The surface that this nanobody covers on a DUF2442 domain-containing protein from Cyanophyceae spans helices, strands and loops, and mixes acidic side chains with aromatic, aliphatic and other polar ones. All structures and binding effects described here come from computation, not experiment.

Target sequence: MICPKITSAKIIENYTLLVTFSNHQTRKYNCEKLTENPAFLPLKQYSFFKNFQIDPSGSGIVWNDEIDISEYEIWTNGIQESALDQLSTSVNPDHD

Starting nanobody: QVQLVESGGALVQPGGSLRLSCAASGFIIRLYEMRWYRQAPGKEREWVAGISALWDHKSYEDSVEGRFTISRDDARNTVYLQMNSLKPEDTAVYYCTKINLLTRRRGREEYWGQGTQVTVSS

Co-folded model of the target and the binder:
């Protein structure tokens, strides 16, 4: 499996991450879907969801040692945004 | 203990239908991409179909697309392969497996059952 690495991520709505990859492409990923699985229930708390880290090697989004998602999941199952959507979300001072 | 048990294989005539089942225990199938593979005599095992974790995105090998349908029943922890318009070249032992693509520890775990034999002959 070949997929690009994560270089940055920011919250654009509620539980949705806008993730930028090493090939400069982006994906929107709705993390609320993860909470359908009991292992990801802590993400229902917005303060927990908001406190994410990007794995130093770009291999995932990490909330703690037990809760993470891979760059592959986001790249494969995330939604590509249109050029207009990219312009509307290009500035978000929420984190990094 | 992780366990995958395939069933539903049979002898059928060309054009017939079968539904294969893959019952899982020891893990929650919704955390994994679930895949069907098949192996005909003298050939390497080949990928047939997959269904992604959580999102139920389905994918198929070109020769079976439009004829086969993968599905998942979370309540029964079971994956199905509905096979329609069967052809002699579909004859094989069919296996299901799981792969973790959701987390950073992504990769294949080597859990293969005995498989289930599908034979399509006139």
């Amino acid at each position: 499996m070949i997929c690009p690495k994560i270089t940055s991520a920011k919250i654009i709505e509620n539980y949705t991450l806008l993730v930028t990859f090493s090939n400069h492409q982006t994906r929107k990923y709705n993390c609320e879907k993860l909470t359908e699985n009991p292992a990801f229930l802590p993400l229902k708390q917005y303060s927990f969801f908001k406190n994410f880290q990007i794995d130093p090697s770009g291999s995932g989004i990490v909330w703690n040692d037990e809760i993470d998602i891979s760059e592959y999941e986001i790249w494969t199952n995330g939604i590509q945004e249109s050029a207009l959507d990219q312009l509307s979300t290009s500035v978000n001072p929420d984190h990094d | 203990q992780v366990q995958l048990v395939e069933s539903g294989g049979a002898l059928v005539q060309p054009g017939g239908s079968l539904r294969l089942s893959c019952a899982a225990s020891g893990f929650i199938i919704r955390l994994y991409e679930m895949r069907w593979y098949r192996q005909a005599p003298g050939k390497e095992r080949e990928w047939v179909a997959g269904i992604s974790a959580l999102w139920d995105h389905k994918s198929y090998e070109d020769s079976v697309e439009g004829r086969f349908t993968i599905s998942r029943d979370d309540a029964r922890n079971t994956v199905y392969l509905q096979m329609n318009s069967l052809k002699p070249e579909d004859t094989a032992v069919y296996y299901c497996t799981k792969i973790n693509l959701l987390t950073r520890r992504r990769g294949r775990e080597e859990y293969w059952g005995q498989g289930t034999q599908v034979t399509v002959s006139s």

Numbering runs sequentially along each chain and follows no antibody scheme. Initially, CDR1 lies beside target Lys33 and Asn37, CDR2 meets target Tyr29, Lys33, Glu73 and Asn77, and CDR3 hydrogen-bonds through its backbone to target Asp68 and Ser70. Each candidate is made from, and compared with, the best design so far, the incumbent.

Arg104Tyr, in CDR3, is computed to be neutral, and the incumbent stands. Arginine forms salt bridges with target Asp55 and Asp68 and lies against Ser59, Gly60 and Val62. Tyrosine covers the same patch and hydrogen-bonds to Asp55. Binder Arg105 gains a salt bridge to target Asp65 while binder Arg106 loses its own to target Glu71, so gains and losses may cancel.

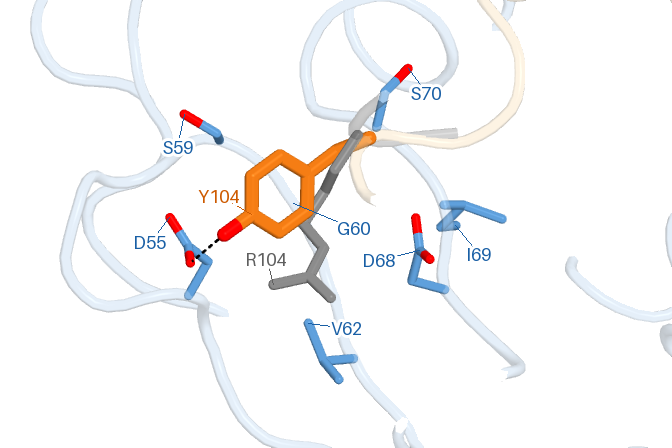
Arg104Tyr near target Asp55 and Asp68, with the old side chain gray, the new one orange and target residues blue. Only one of the repeated predictions is pictured each time, with dashes for its possible hydrogen bonds; the description keeps to bonds found in a majority of the models.

Leu101Tyr, also in CDR3, is computed to be strongly unfavorable. Leucine rests against target Met1 and Tyr72, with its backbone bonded to Ser70. The variant cannot be placed reliably, perhaps because the ring is too large for this site.

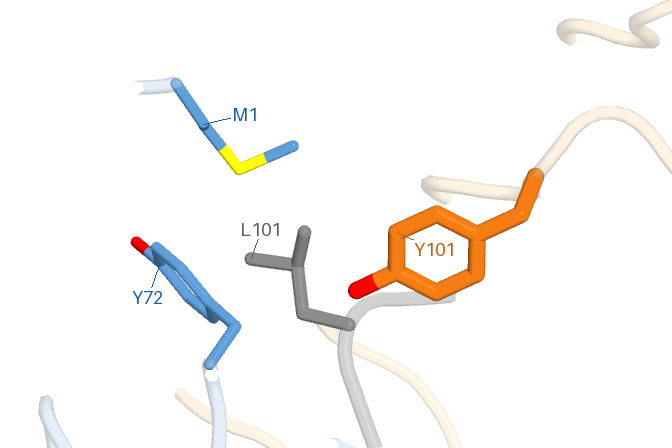
Leu101Tyr overlaid on the earlier pose, beside target Met1 and Tyr72.

In CDR2, Ser52Asp is computed to be favorable and gives a new incumbent. Serine only grazes target Asn77, whereas aspartate hydrogen-bonds to it. That bond apparently outweighs the cost of bringing a negative charge near target Glu73.

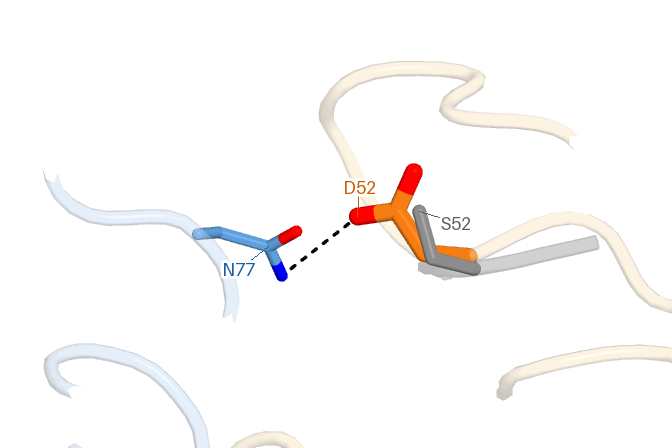
Ser52Asp beside target Asn77.

The isomeric exchange Leu101Ile is computed to be highly unfavorable. Isoleucine keeps the contacts with target Ser70 and Tyr72, but neighboring binder Leu102 loses its contact with target Phe40 and a hydrogen bond to Ser70. Branching close to the backbone may distort this part of CDR3.

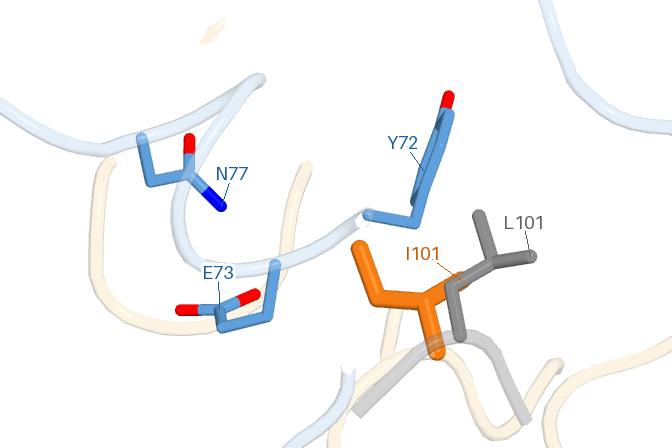
Leu101Ile with target Tyr72, Glu73 and Asn77.

Leu54Tyr, in CDR2, is computed to be markedly unfavorable. Leucine makes a hydrophobic contact with target Leu34, while the tyrosine candidate has no dependable binding geometry. Crowding against the target helix is one possible cause.

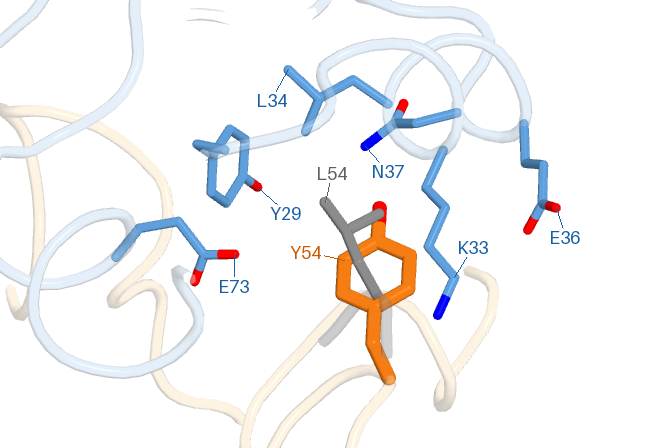
Leu54Tyr near target Tyr29, Lys33 and Leu34.

At the same position, Leu54Val is computed to be favorable and is carried forward with Asp52. Valine retains the contact with target Leu34 and adds one with Lys33. A compact nonpolar group probably fits better between that leucine and the aliphatic stem of the lysine.

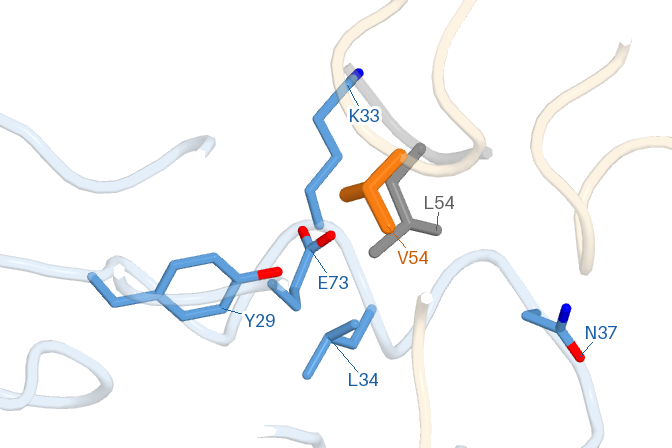
Leu54Val near target Lys33 and Leu34.

Val54His is computed to be strongly unfavorable. Valine's contacts with target Lys33 and Leu34 give way to an uncertain pose. Together with the tyrosine result, this suggests a site suited to small aliphatic groups and intolerant of rings.

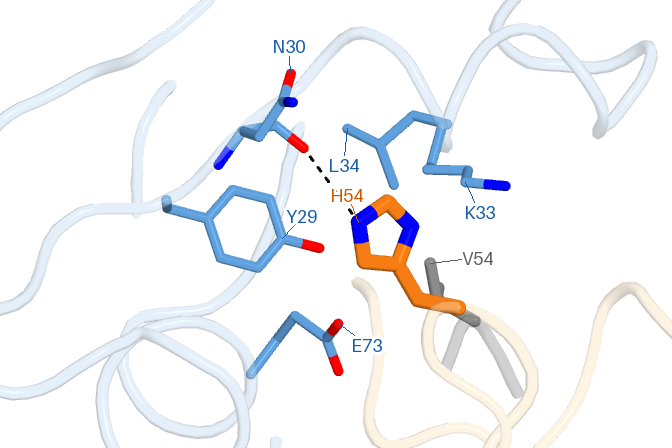
Val54His with target Tyr29, Lys33 and Leu34.

The CDR1 mutation Arg30Tyr is computed to be very unfavorable. In the incumbent, arginine forms a salt bridge with target Glu36 despite the nearby positive charge of Lys33. Tyrosine leans on target Asn37 instead, and relief from repulsion seems a poor exchange for the ion pair.

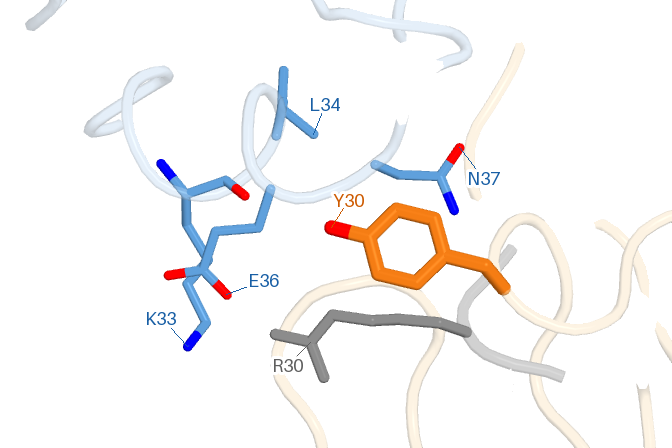
Arg30Tyr beside target Lys33, Glu36 and Asn37.

In CDR3, Leu102Asn is computed to be sharply unfavorable. Leucine sits against target Phe40 and Glu73, while its backbone pairs with that of Ser70. Asparagine is similar in size but yields no trustworthy pose, which points to a need for hydrophobic character.

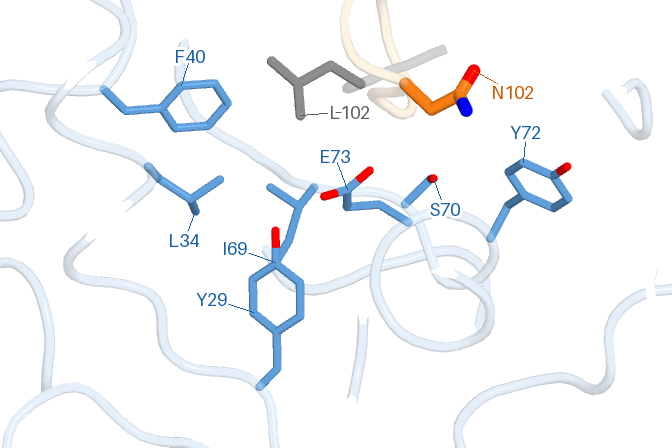
Leu102Asn among target Phe40, Ser70 and Glu73.

Leu102Ile is computed to be unfavorable by a wide margin. Isoleucine preserves the backbone bonds to target Ser70 and the contact with Phe40, but no longer lies against Glu73. Shape presumably matters, although this modest loss hardly explains so large an effect.

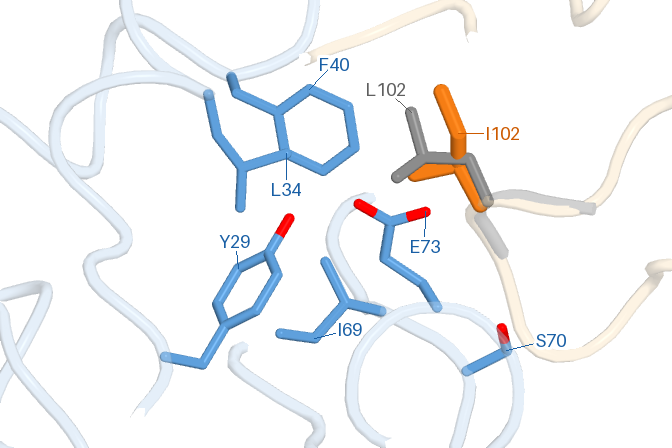
Leu102Ile near target Leu34, Phe40 and Glu73.

The aromatic replacement Leu102Phe is computed to be strongly unfavorable. No reliable arrangement emerges to replace leucine's fit against target Phe40 and Glu73. The ring may be too bulky, again implying that hydrophobicity alone is insufficient.

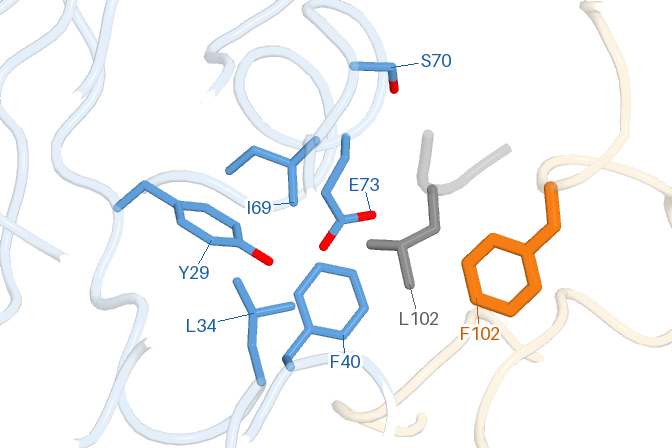
Leu102Phe overlaid on the earlier pose, with target Phe40, Ser70 and Glu73.

Arg104Asn is computed to be heavily unfavorable. Asparagine hydrogen-bonds to the backbone of target Ser59 and keeps its own backbone bond to Asp68, but gives up arginine's salt bridges and broad surface contact. The binder shifts, and its Leu31 separates from target Asn37. The short side chain seems unable to anchor CDR3.

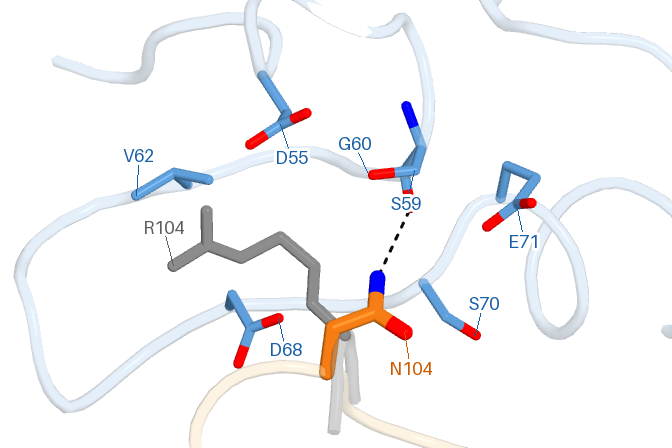
Arg104Asn with target Asp55, Ser59 and Asp68.

At the adjacent CDR3 position, Thr103Ser is computed to be unfavorable. Threonine brushes target Asp68, Ile69 and Ser70, and serine loses the touch on Ile69. Such faint contacts explain little, though threonine's methyl group might help shape the loop.

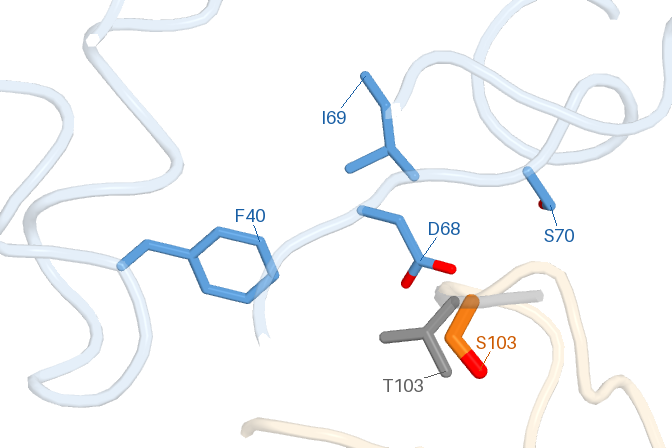
Thr103Ser beside target Asp68, Ile69 and Ser70.

Trp55Asn, in CDR2, is computed to be highly unfavorable. Tryptophan spreads over target Tyr29, Lys33 and Asn77 and hydrogen-bonds to Glu73. Asparagine bonds only to the backbone of target Asn77, and binder His57 loses its hold on that residue. The broad indole probably both covers the target and supports neighboring contacts.

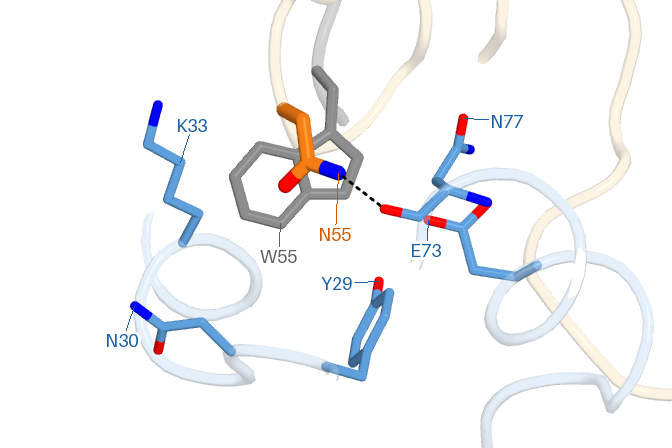
Trp55Asn among target Tyr29, Lys33, Glu73 and Asn77.

The charge reversal Arg104Glu is computed to be very unfavorable. It puts a carboxylate where arginine pairs with target Asp55 and Asp68. Repulsion is the likely cause, although the resulting pose is too uncertain to interpret.

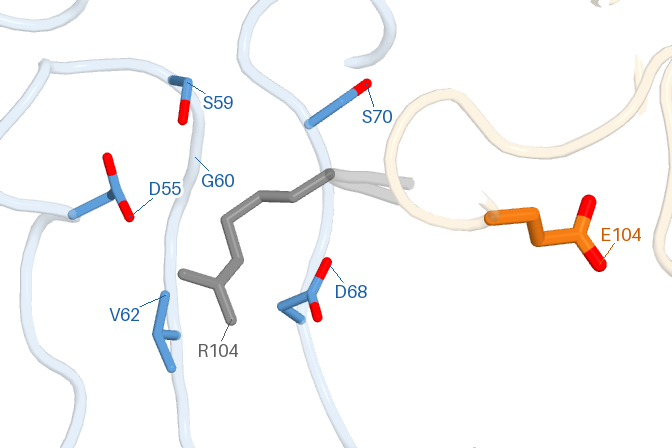
Arg104Glu overlaid on the earlier pose, near target Asp55 and Asp68.

Asp52Ala is computed to be unfavorable. Alanine removes the like charge near target Glu73, but also the hydrogen bond to Asn77, and makes no lasting contact itself. This supports the inference that the bond is worth more than the repulsion costs.

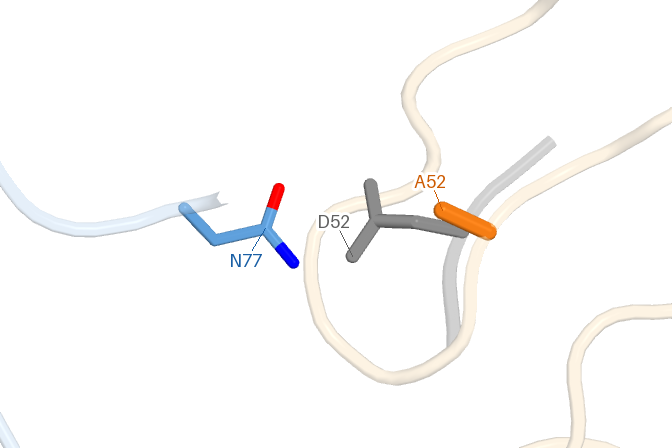
Asp52Ala beside target Asn77.

In CDR3, Arg104Trp is computed to be unfavorable. Tryptophan contacts target Ser59 and Ser70 and keeps the backbone bond to Asp68, but loses the salt bridges and the contacts with Gly60 and Val62. As with tyrosine, binder Arg105 gains a salt bridge and Arg106 loses one. Unlike tyrosine, tryptophan leaves target Asp55 unengaged and covers less of the patch, which may explain the difference.

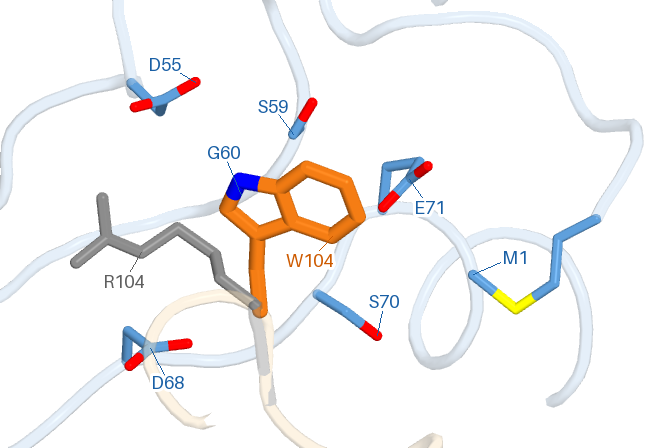
Arg104Trp with target Asp55, Ser59, Asp68 and Ser70.

Asp52Lys is computed to be strongly unfavorable. Although a positive charge might seem to suit target Glu73, lysine merely skims Tyr72, Thr76 and Asn77 and lacks aspartate's hydrogen bond. Binder Val54 and His57 also lose their packing against target Leu34 and Asn77, respectively, suggesting that the long side chain unsettles CDR2.

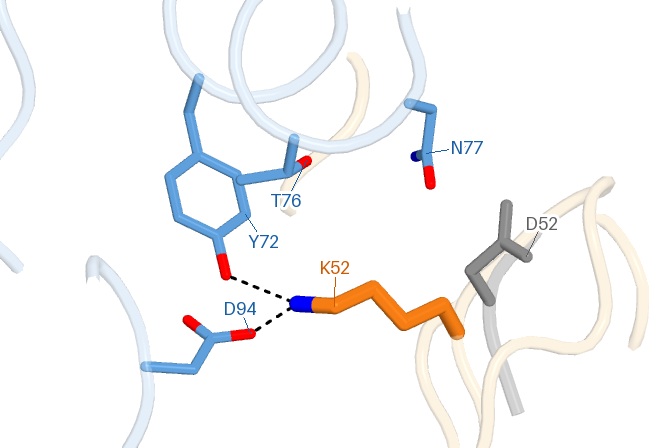
Asp52Lys near target Tyr72, Thr76 and Asn77.

Leu31Ser, in CDR1, is computed to be favorable and is retained. Leucine simply rests against target Asn37, whereas serine hydrogen-bonds to it. A small hydroxyl group is plausibly the better partner for this polar loop residue.

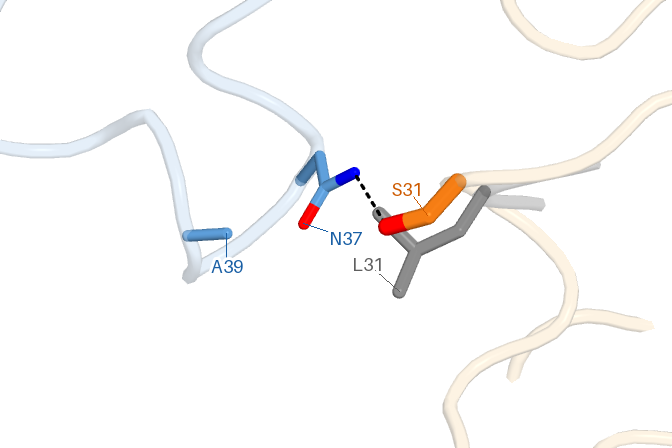
Leu31Ser beside target Asn37 and Ala39.

The best design overall is Leu31Ser/Ser52Asp/Leu54Val, whose binding is computed to be far more favorable than that of the starting nanobody.

Final sequence: QVQLVESGGALVQPGGSLRLSCAASGFIIRSYEMRWYRQAPGKEREWVAGIDAVWDHKSYEDSVEGRFTISRDDARNTVYLQMNSLKPEDTAVYYCTKINLLTRRRGREEYWGQGTQVTVSS

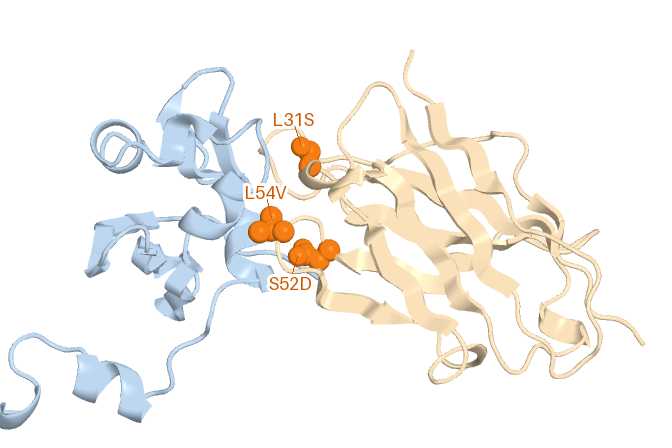
The final complex, with the target pale blue, the binder pale orange and the Leu31Ser/Ser52Asp/Leu54Val side chains as orange spheres.

The predictions favor a binder whose CDR3 backbone bonds to target Ser70 and Asp68, with leucine at binder positions 101 and 102 and threonine at 103. Binder position 104 calls for a side chain that spans the acidic patch and engages target Asp55, as arginine and tyrosine do. In CDR2, the preferred residues are aspartate at 52 to bond with target Asn77, compact valine at 54 against target Lys33 and Leu34, and broad tryptophan at 55. In CDR1, they are arginine at 30 for target Glu36 and serine at 31 for target Asn37.

On the binder, the predictions argue against rings at 54, 101 and 102, isoleucine in place of either CDR3 leucine, and asparagine at 55 or 102. They also disfavor tyrosine at 30, alanine or lysine at 52, and a short, acidic or very bulky side chain at 104.